The target, a PIN domain-containing protein, had this sequence: MFGLDTNVLVRYIAQDDPKQSKIATELIETKLSDDVPGYITAIAVVEVFWVLKRSYKVEKENLIDILSKLLTTKKFVIENHREVWRALRVYQKGNGDFSDALIATLCLNNDCAAVYTFDKKACSVGMTRLDK

The starting binder, a nanobody, had this sequence: QVQLVESGGGLVQAGGSLRLSCAASGSLDDVIAMGWYRQAPGKQRELVAVINDFDVTSYADSVEGRSTISSDNAKNTVYLQLSSLKPEDTAVYYCNARLLDDSPESGVTDYWGQGTQVTVSS

Computed backbone of the complex, before any changes:
């Protein structure tokens, strides 16, 4: 099993660097398999989201499409897969971003009574605003 | 536990079309994707198409442009429409359901149907 860093995933998804995207594609499509999977941390999933949204200006509907495909790729093992999947649903239904949805989901799964924030939009993904 | 029942296989002439159905039953709350795989004689099982719980689809290169996967959530049924069939599409077609679980190795479990034979005559 091999770990995949954020930049390898972004090069594979975006295909925007002729050299690095080709190397990332070769790794993922020819060296990884169901028996030798790629491991993706919850942090790397959040970083992929943020890079695509901020640097590549990817719209919410397309971010959901990209992330859901990543999370259902058979040769990938996802850290906290259940929480990451549920966070994507919370993100879909709310006005906050995916990282806030994942923070909220992880906290609530650890018996937190509330998850506090100063961000208005994070309330739509399960957080409680402190400065109202 | 999930049970998967395939139907719609059979003998079809080259250039024809077929619609496969997979009815799912049991504990479906944690299903994140359903799909179709196929295994030809002497070959390994390969992906044909998958649809996830966000209705995002993916297709193998070998069937791109001539297959459509869709779901009917009211019937818990997934369909694979195959068109422009070729003799190399001859295989046993298996329905798959992928569920989240508590496994430390992968966090997912796969369930498989019994398979339905598709035979394409030249």
């Amino acid at each position: 099993m091999f770990g995949l860093d954020t930049n390898v995933l972004v090069r594979y998804i975006a295909q925007d660097d002729p050299k690095q995207s080709k190397i990332a594609t070769e790794l993922i499509e020819t060296k990884l398999s169901d028996d030798v999977p790629g491991y993706i941390t919850a942090i790397a999933v959040v970083e992929v989201f943020w890079v695509l949204k901020r640097s590549y200006k990817v719209e919410k509907e397309n971010l959901i499409d990209i992330l859901s495909k990543l999370l259902t790729t058979k040769k990938f093992v996802i850290e906290n897969h259940r929480e990451v999947w549920r966070a994507l649903r919370v993100y879909q239904k709310g006005n906050g971003d995916f990282s806030d949805a994942l923070i909220a989901t992880l906290c609530l799964n650890n018996d937190c009574a509330a998850v506090y924030t100063f961000d208005k939009k994070a309330c739509s993904v399960g957080m409680t605003r402190l400065d109202k | 536990q999930v049970q998967l029942v395939e139907s719609g296989g059979g003998l079809v002439q080259a250039g024809g079309s077929l619609r496969l159905s997979c009815a799912a039953s049991g504990s479906l709350d944690d299903v994140i994707a359903m799909g179709w795989y196929r295994q030809a004689p002497g070959k390994q099982r390969e992906l044909v198409a998958v649809i996830n719980d966000f209705d995002v689809t993916s297709y193998a290169d070998s069937v791109e442009g001539r297959s459509t996967i869709s779901s009917d959530n009211a019937k818990n049924t997934v369909y694979l429409q195959l068109s422009s069939l070729k003799p190399e599409d001859t295989a046993v077609y298996y329905c798959n359901a992928r569920l989240l679980d508590d496994s430390p190795e992968s966090g997912v479990t796969d369930y498989w149907g019994q398979g339905t034979q598709v035979t394409v005559s030249s």

The site was largely helical, with Thr72 and Trp85 of the target lying among the basic side chains of Lys69, Lys74, Arg82, Arg86 and Arg89. The nanobody met it with all three complementarity-determining regions (CDRs) and its framework residue Tyr37. Residues are numbered sequentially along each chain, without an antibody numbering scheme.

All structures and binding outcomes described here were computed, and none was measured. Each trial was built on and compared with the working design, the best sequence up to that point.

## Trial 1: p.Arg98Val

Arg98 in CDR3 lay against target Lys74, bringing two positive charges close together. With valine in its place, the design ranked far lower. No reliable pose emerged, so the contacts could not explain the loss, but removing the like charge was evidently not enough to help.

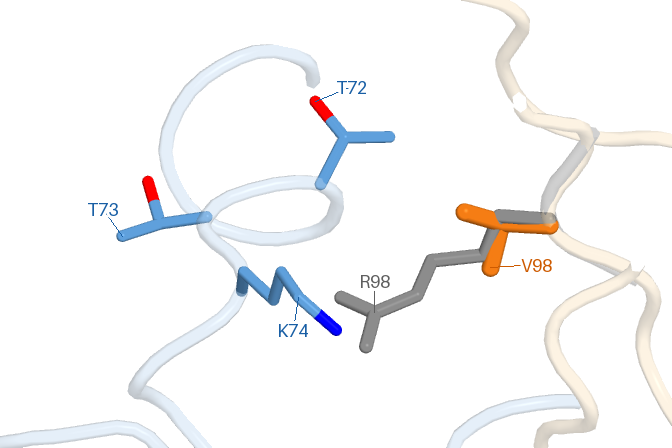
The p.Arg98Val variant is laid onto the earlier pose near target Thr72, Thr73 and Lys74, with the old side chain gray, the new one orange and target residues blue. Here and below, any dashes link polar atoms that lie close in one sampled model; a bond that most other predictions lack is treated as absent in the text.

## Trial 2: p.Val56Phe + p.Asp110Pro

Val56 in CDR2 rested on target Asp65 and Lys69, while Asp110 in CDR3 formed a salt bridge with target Lys74. Predicted binding was greatly reduced, and the complex could not be modelled confidently. Crowding by phenylalanine, loss of the salt bridge or a backbone constrained by proline could each have been responsible.

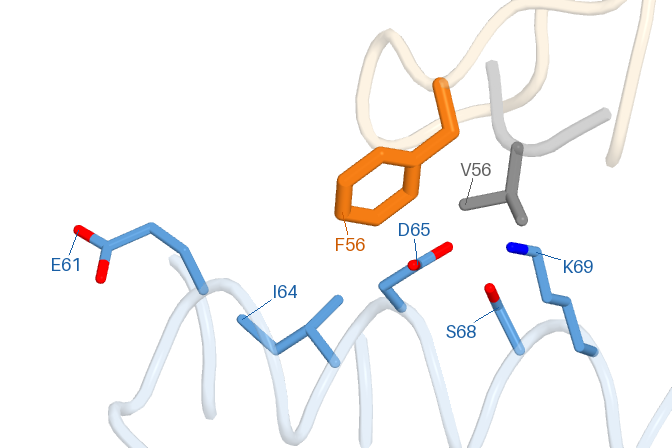
The p.Val56Phe substitution is shown with target Glu61, Ile64, Asp65, Ser68 and Lys69.

## Trial 3: p.Val108Thr

Val108 in CDR3 leaned on target His81. The threonine variant ranked higher and became the working design. Thr108 only grazed His81, and binder Asn52 lost its packing against target Trp85. A hydroxyl may have suited this partly exposed position better than a methyl group, although no new contact accounted for the gain.

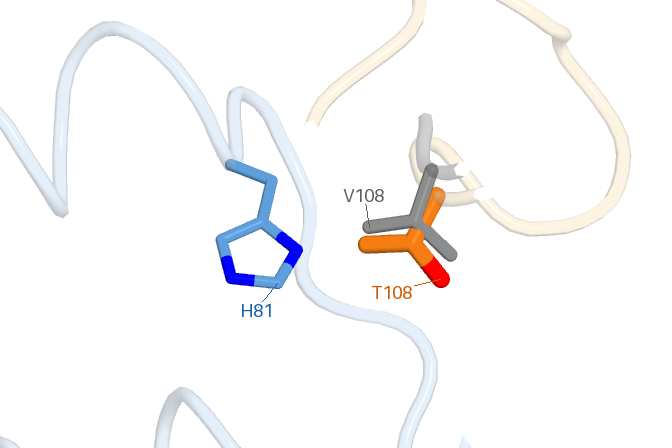
The p.Val108Thr substitution is shown beside target His81.

## Trial 4: p.Arg98Met

Arg98 now donated a hydrogen bond to the backbone of target Thr72 as well as touching Lys74. Methionine was predicted to bind much worse and gave no dependable pose. Its side chain could not supply that hydrogen bond, which may have mattered in this version of the loop.

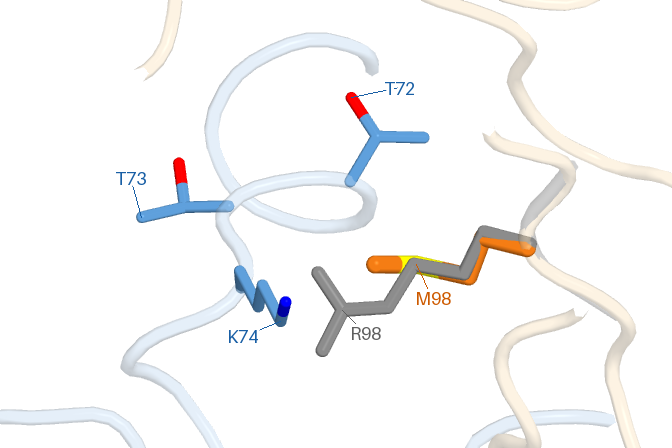
The p.Arg98Met variant is laid onto the earlier pose beside target Thr72, Thr73 and Lys74.

## Trial 5: p.Pro104Thr + p.Ser106Lys

In CDR3, Pro104 had no stable contact with the target, and Ser106 only brushed target Val77 and His81. Predicted binding was improved, and both substitutions were carried forward.

Lys106 lay against Val77 and hydrogen-bonded to the backbone of target Asp34, whereas Thr104 still made no lasting contact. Lysine's long aliphatic stem and terminal amine plausibly extended the interface. Removing proline could also have relaxed the loop, so neither substitution could be credited alone.

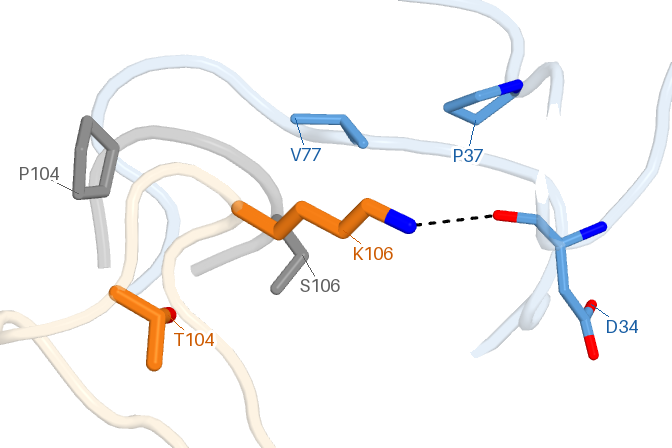
The p.Pro104Thr + p.Ser106Lys pair is shown with target Asp34, Pro37 and Val77.

## Trial 6: p.Phe54Tyr + p.Leu100Pro

Phe54 in CDR2 sat among target Ile64, Ser68, Trp85, Leu88, Arg89 and Gln92. Leu100 in CDR3 covered target His81, Arg82 and Trp85. This variant ranked far lower and could not be placed with confidence. The tyrosine hydroxyl may have fitted poorly in the pocket, or proline may have distorted CDR3 while giving up leucine's packing.

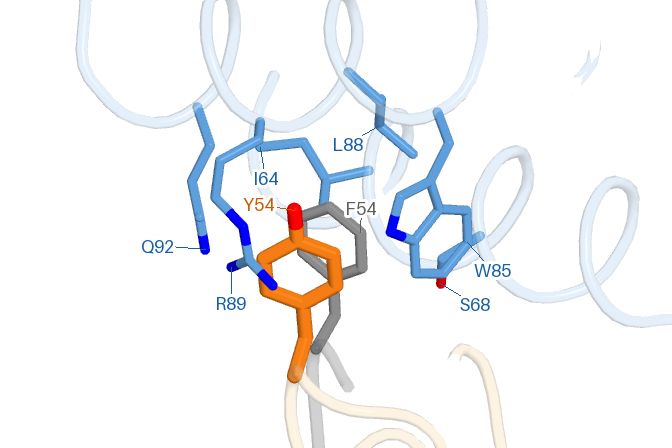
The p.Phe54Tyr substitution is laid onto the earlier pose among target Ile64, Ser68, Trp85, Leu88, Arg89 and Gln92.

## Trial 7: p.Thr57Trp + p.Arg98Ile

Thr57 in CDR2 skimmed target Lys69. Arg98 touched target Lys74, and its hydrogen bond now went to the backbone of target Thr73. Together the substitutions reduced predicted binding. Trp57 gained no firmer contact despite its size, and Ile98 kept the packing on Lys74 without the hydrogen bond. Either change could have carried the cost.

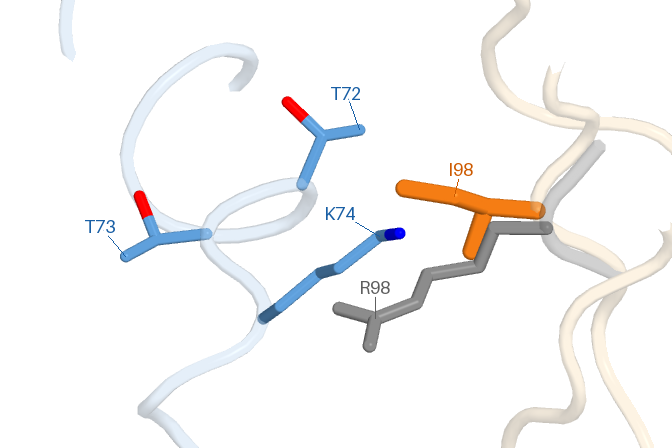
The p.Arg98Ile substitution is shown with target Thr72, Thr73 and Lys74.

## Trial 8: p.Val31Leu

Val31 in CDR1 made no persistent contact with the target. Predicted binding was essentially unchanged with leucine, and the working design kept valine. Leu31 also stayed clear of the target, which probably explained why the extra carbon was tolerated.

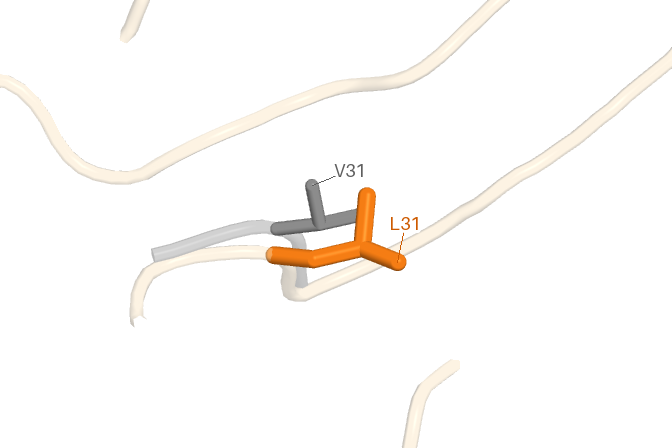
The p.Val31Leu substitution is shown with no target residue near enough to be drawn.

## Trial 9: p.Asn52Asp + p.Thr108Val

Asn52 in CDR2 hydrogen-bonded to target Ser68 and lay against Thr72, while Thr108 by now rested on target His81. The variant was predicted to bind worse. Asp52 kept the hydrogen bond but lost the Thr72 contact, and Val108 still met His81. Because the pair reversed the favorable substitution of trial 3, the loss could not be assigned to aspartate alone.

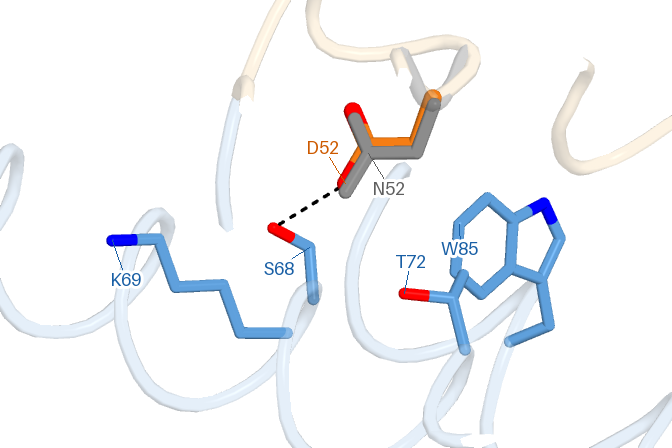
The p.Asn52Asp substitution is shown with target Ser68, Lys69, Thr72 and Trp85.

## Trial 10: p.Ala33Phe

Ala33 in CDR1 sat against target Thr72. Phenylalanine here ranked far lower. The ring still touched Thr72, but binder Ile32 no longer did, and a new hydrogen bond from binder Arg98 to the backbone of target Lys74 did not compensate. The ring was probably too large for the close fit around Thr72.

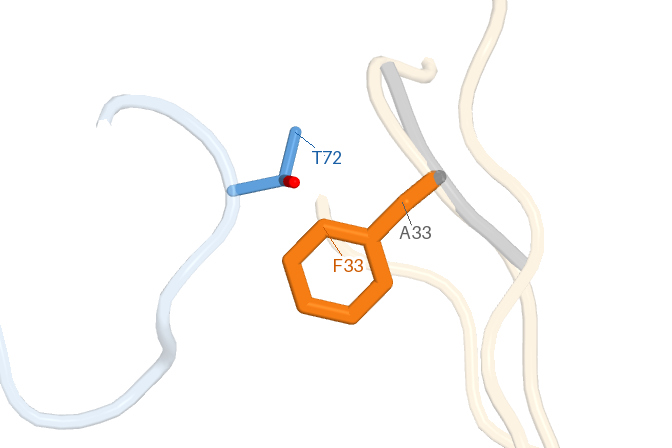
The p.Ala33Phe substitution is shown beside target Thr72.

## Trial 11: p.Asp53Tyr

Asp53 in CDR2 held target Arg89 through a salt bridge and a backbone hydrogen bond. Tyrosine sharply reduced predicted binding and left the pose uncertain. A neutral aromatic ring presumably could not replace the pairing of a carboxylate with arginine.

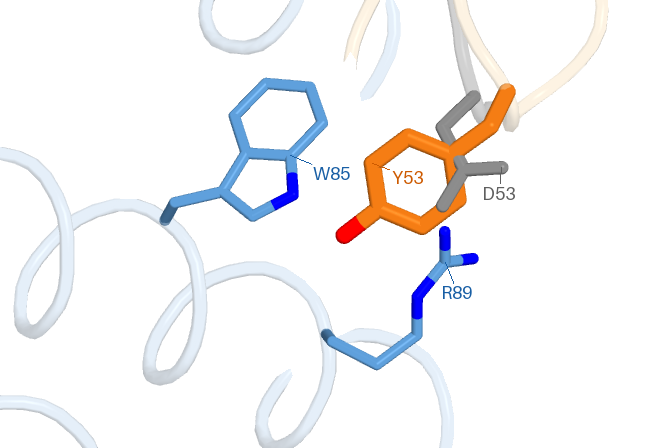
The p.Asp53Tyr variant is laid onto the earlier pose near target Trp85 and Arg89.

## Trial 12: p.Phe54Leu + p.Leu100Arg

Phe54 occupied the pocket lined by target Ile64, Trp85 and Leu88, and Leu100 lay across target His81, Arg82 and Trp85. The pair was predicted to bind far worse, with no trustworthy pose. Leucine may have underfilled the pocket, and arginine may have been repelled by Arg82. As in trial 6, the two effects could not be separated.

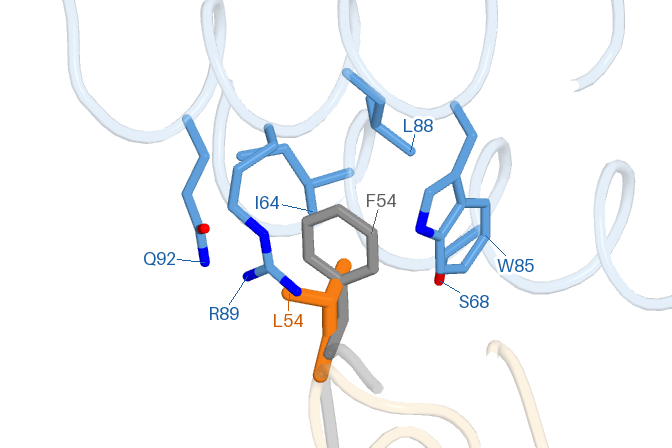
The p.Phe54Leu substitution is laid onto the earlier pose among target Ile64, Ser68, Trp85, Leu88, Arg89 and Gln92.

## Trial 13: p.Arg98Lys

Arg98 still contacted target Lys74 and the backbone of Thr73. Although lysine preserved the charge, it ranked far lower. Lys98 lost both contacts and scarcely reached target Thr72.

Elsewhere, binder Tyr37 parted from Lys74, binder Asn52 exchanged Thr72 for target Trp85, and binder Asp53 gained contacts with Trp85 while losing its backbone hydrogen bond to target Arg89. This rearrangement suggested that fit at position 98 mattered more than positive charge.

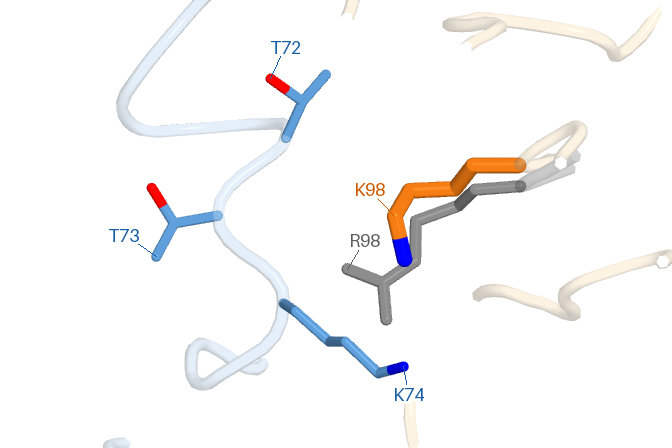
The p.Arg98Lys substitution is shown with target Thr72, Thr73 and Lys74.

## Trial 14: p.Asp53Asn

Asp53, the salt-bridge partner of target Arg89, was replaced by its neutral amide. Predicted binding was greatly reduced. The nanobody adopted a different pose, in which Asn53 had no stable target contact. Since asparagine nearly matches aspartate in shape, this result and trial 11 pointed to a need for the negative charge.

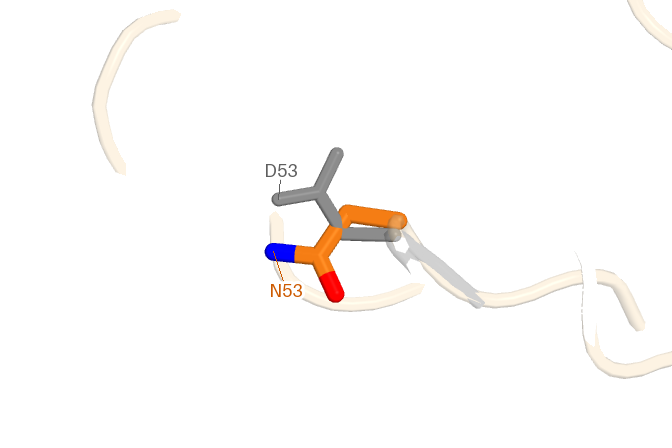
The p.Asp53Asn substitution is shown with the old binder laid onto the new pose and no target residue near enough to be drawn.

## Trial 15: p.Ser58Arg + p.Thr108Arg

Ser58 in CDR2 lightly touched target Lys69, and Thr108 lay on target His81. With two arginines, the design ranked far lower and had no reliable pose. Added bulk or positive charge near an already basic surface may have been responsible, at either position.

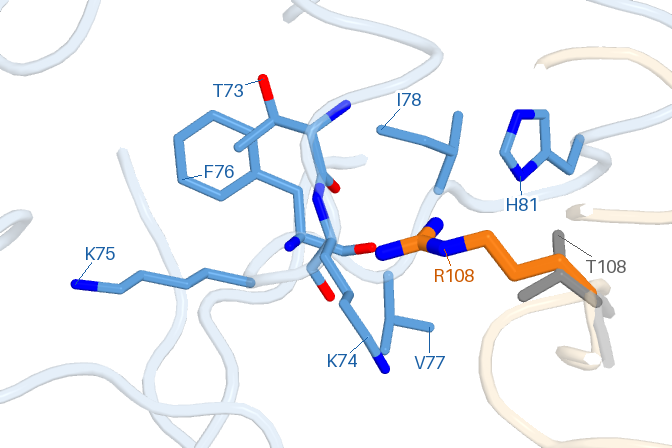
The p.Thr108Arg substitution is laid onto the earlier pose near target Thr73 to Ile78 and His81.

## Trial 16: p.Arg98Met

Arg98, lying against target Lys74 and bonded to the Thr73 backbone, was again replaced by methionine. This time predicted binding was improved, and the substitution was kept. Met98 settled against target Thr72, and binder Asn96 gained a hydrogen bond to Lys74.

A flexible, uncharged side chain plausibly supplied packing while relieving repulsion near Lys74. Yet the same substitution had ranked far lower in trial 4, when the binder differed only in lacking p.Pro104Thr + p.Ser106Lys. The altered CDR3 may have made arginine's hydrogen bond dispensable, although the contacts did not establish how.

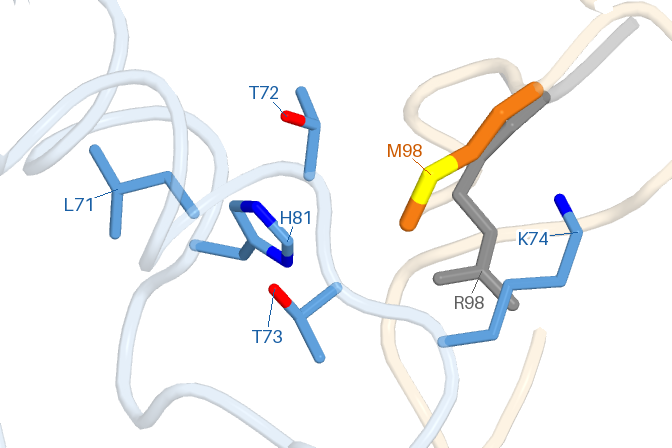
The p.Arg98Met substitution is shown with target Leu71, Thr72, Thr73, Lys74 and His81.

## The final design and the target's preferences

The best design carried p.Arg98Met + p.Pro104Thr + p.Ser106Lys + p.Val108Thr. It ranked far higher than the starting nanobody and had a confidently predicted interface.

Its sequence was: QVQLVESGGGLVQAGGSLRLSCAASGSLDDVIAMGWYRQAPGKQRELVAVINDFDVTSYADSVEGRSTISSDNAKNTVYLQLSSLKPEDTAVYYCNAMLLDDSTEKGTTDYWGQGTQVTVSS

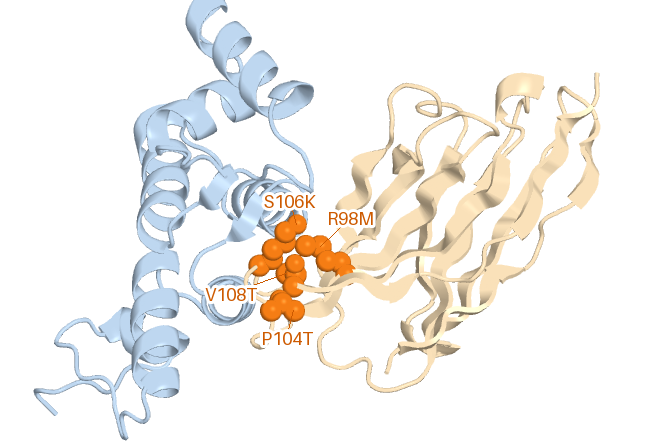
The final complex is shown with the target pale blue, the binder pale orange and the substituted side chains as orange spheres.

The predictions favored a binder that combined hydrophobic packing with acidic partners for the target's basic residues. Binder Ile32, Phe54 and Leu100 gathered around target Trp85, although the last two were only ever changed together, and a small side chain at position 33 suited target Thr72. Binder Asp53, facing target Arg89, was the clearest charge requirement. Binder Asp30 and Asp102 also paired with target Arg82, and Asp110 with target Lys74.

In CDR3, the predictions favored threonine at 108, Thr104 together with Lys106, and methionine at 98 only once that pair was present. They disfavored neutralizing Asp53, placing a large ring at 33, and valine or lysine at 98 in the backgrounds tried. Pairs of substitutions that introduced proline or arginine at the interface also ranked far lower.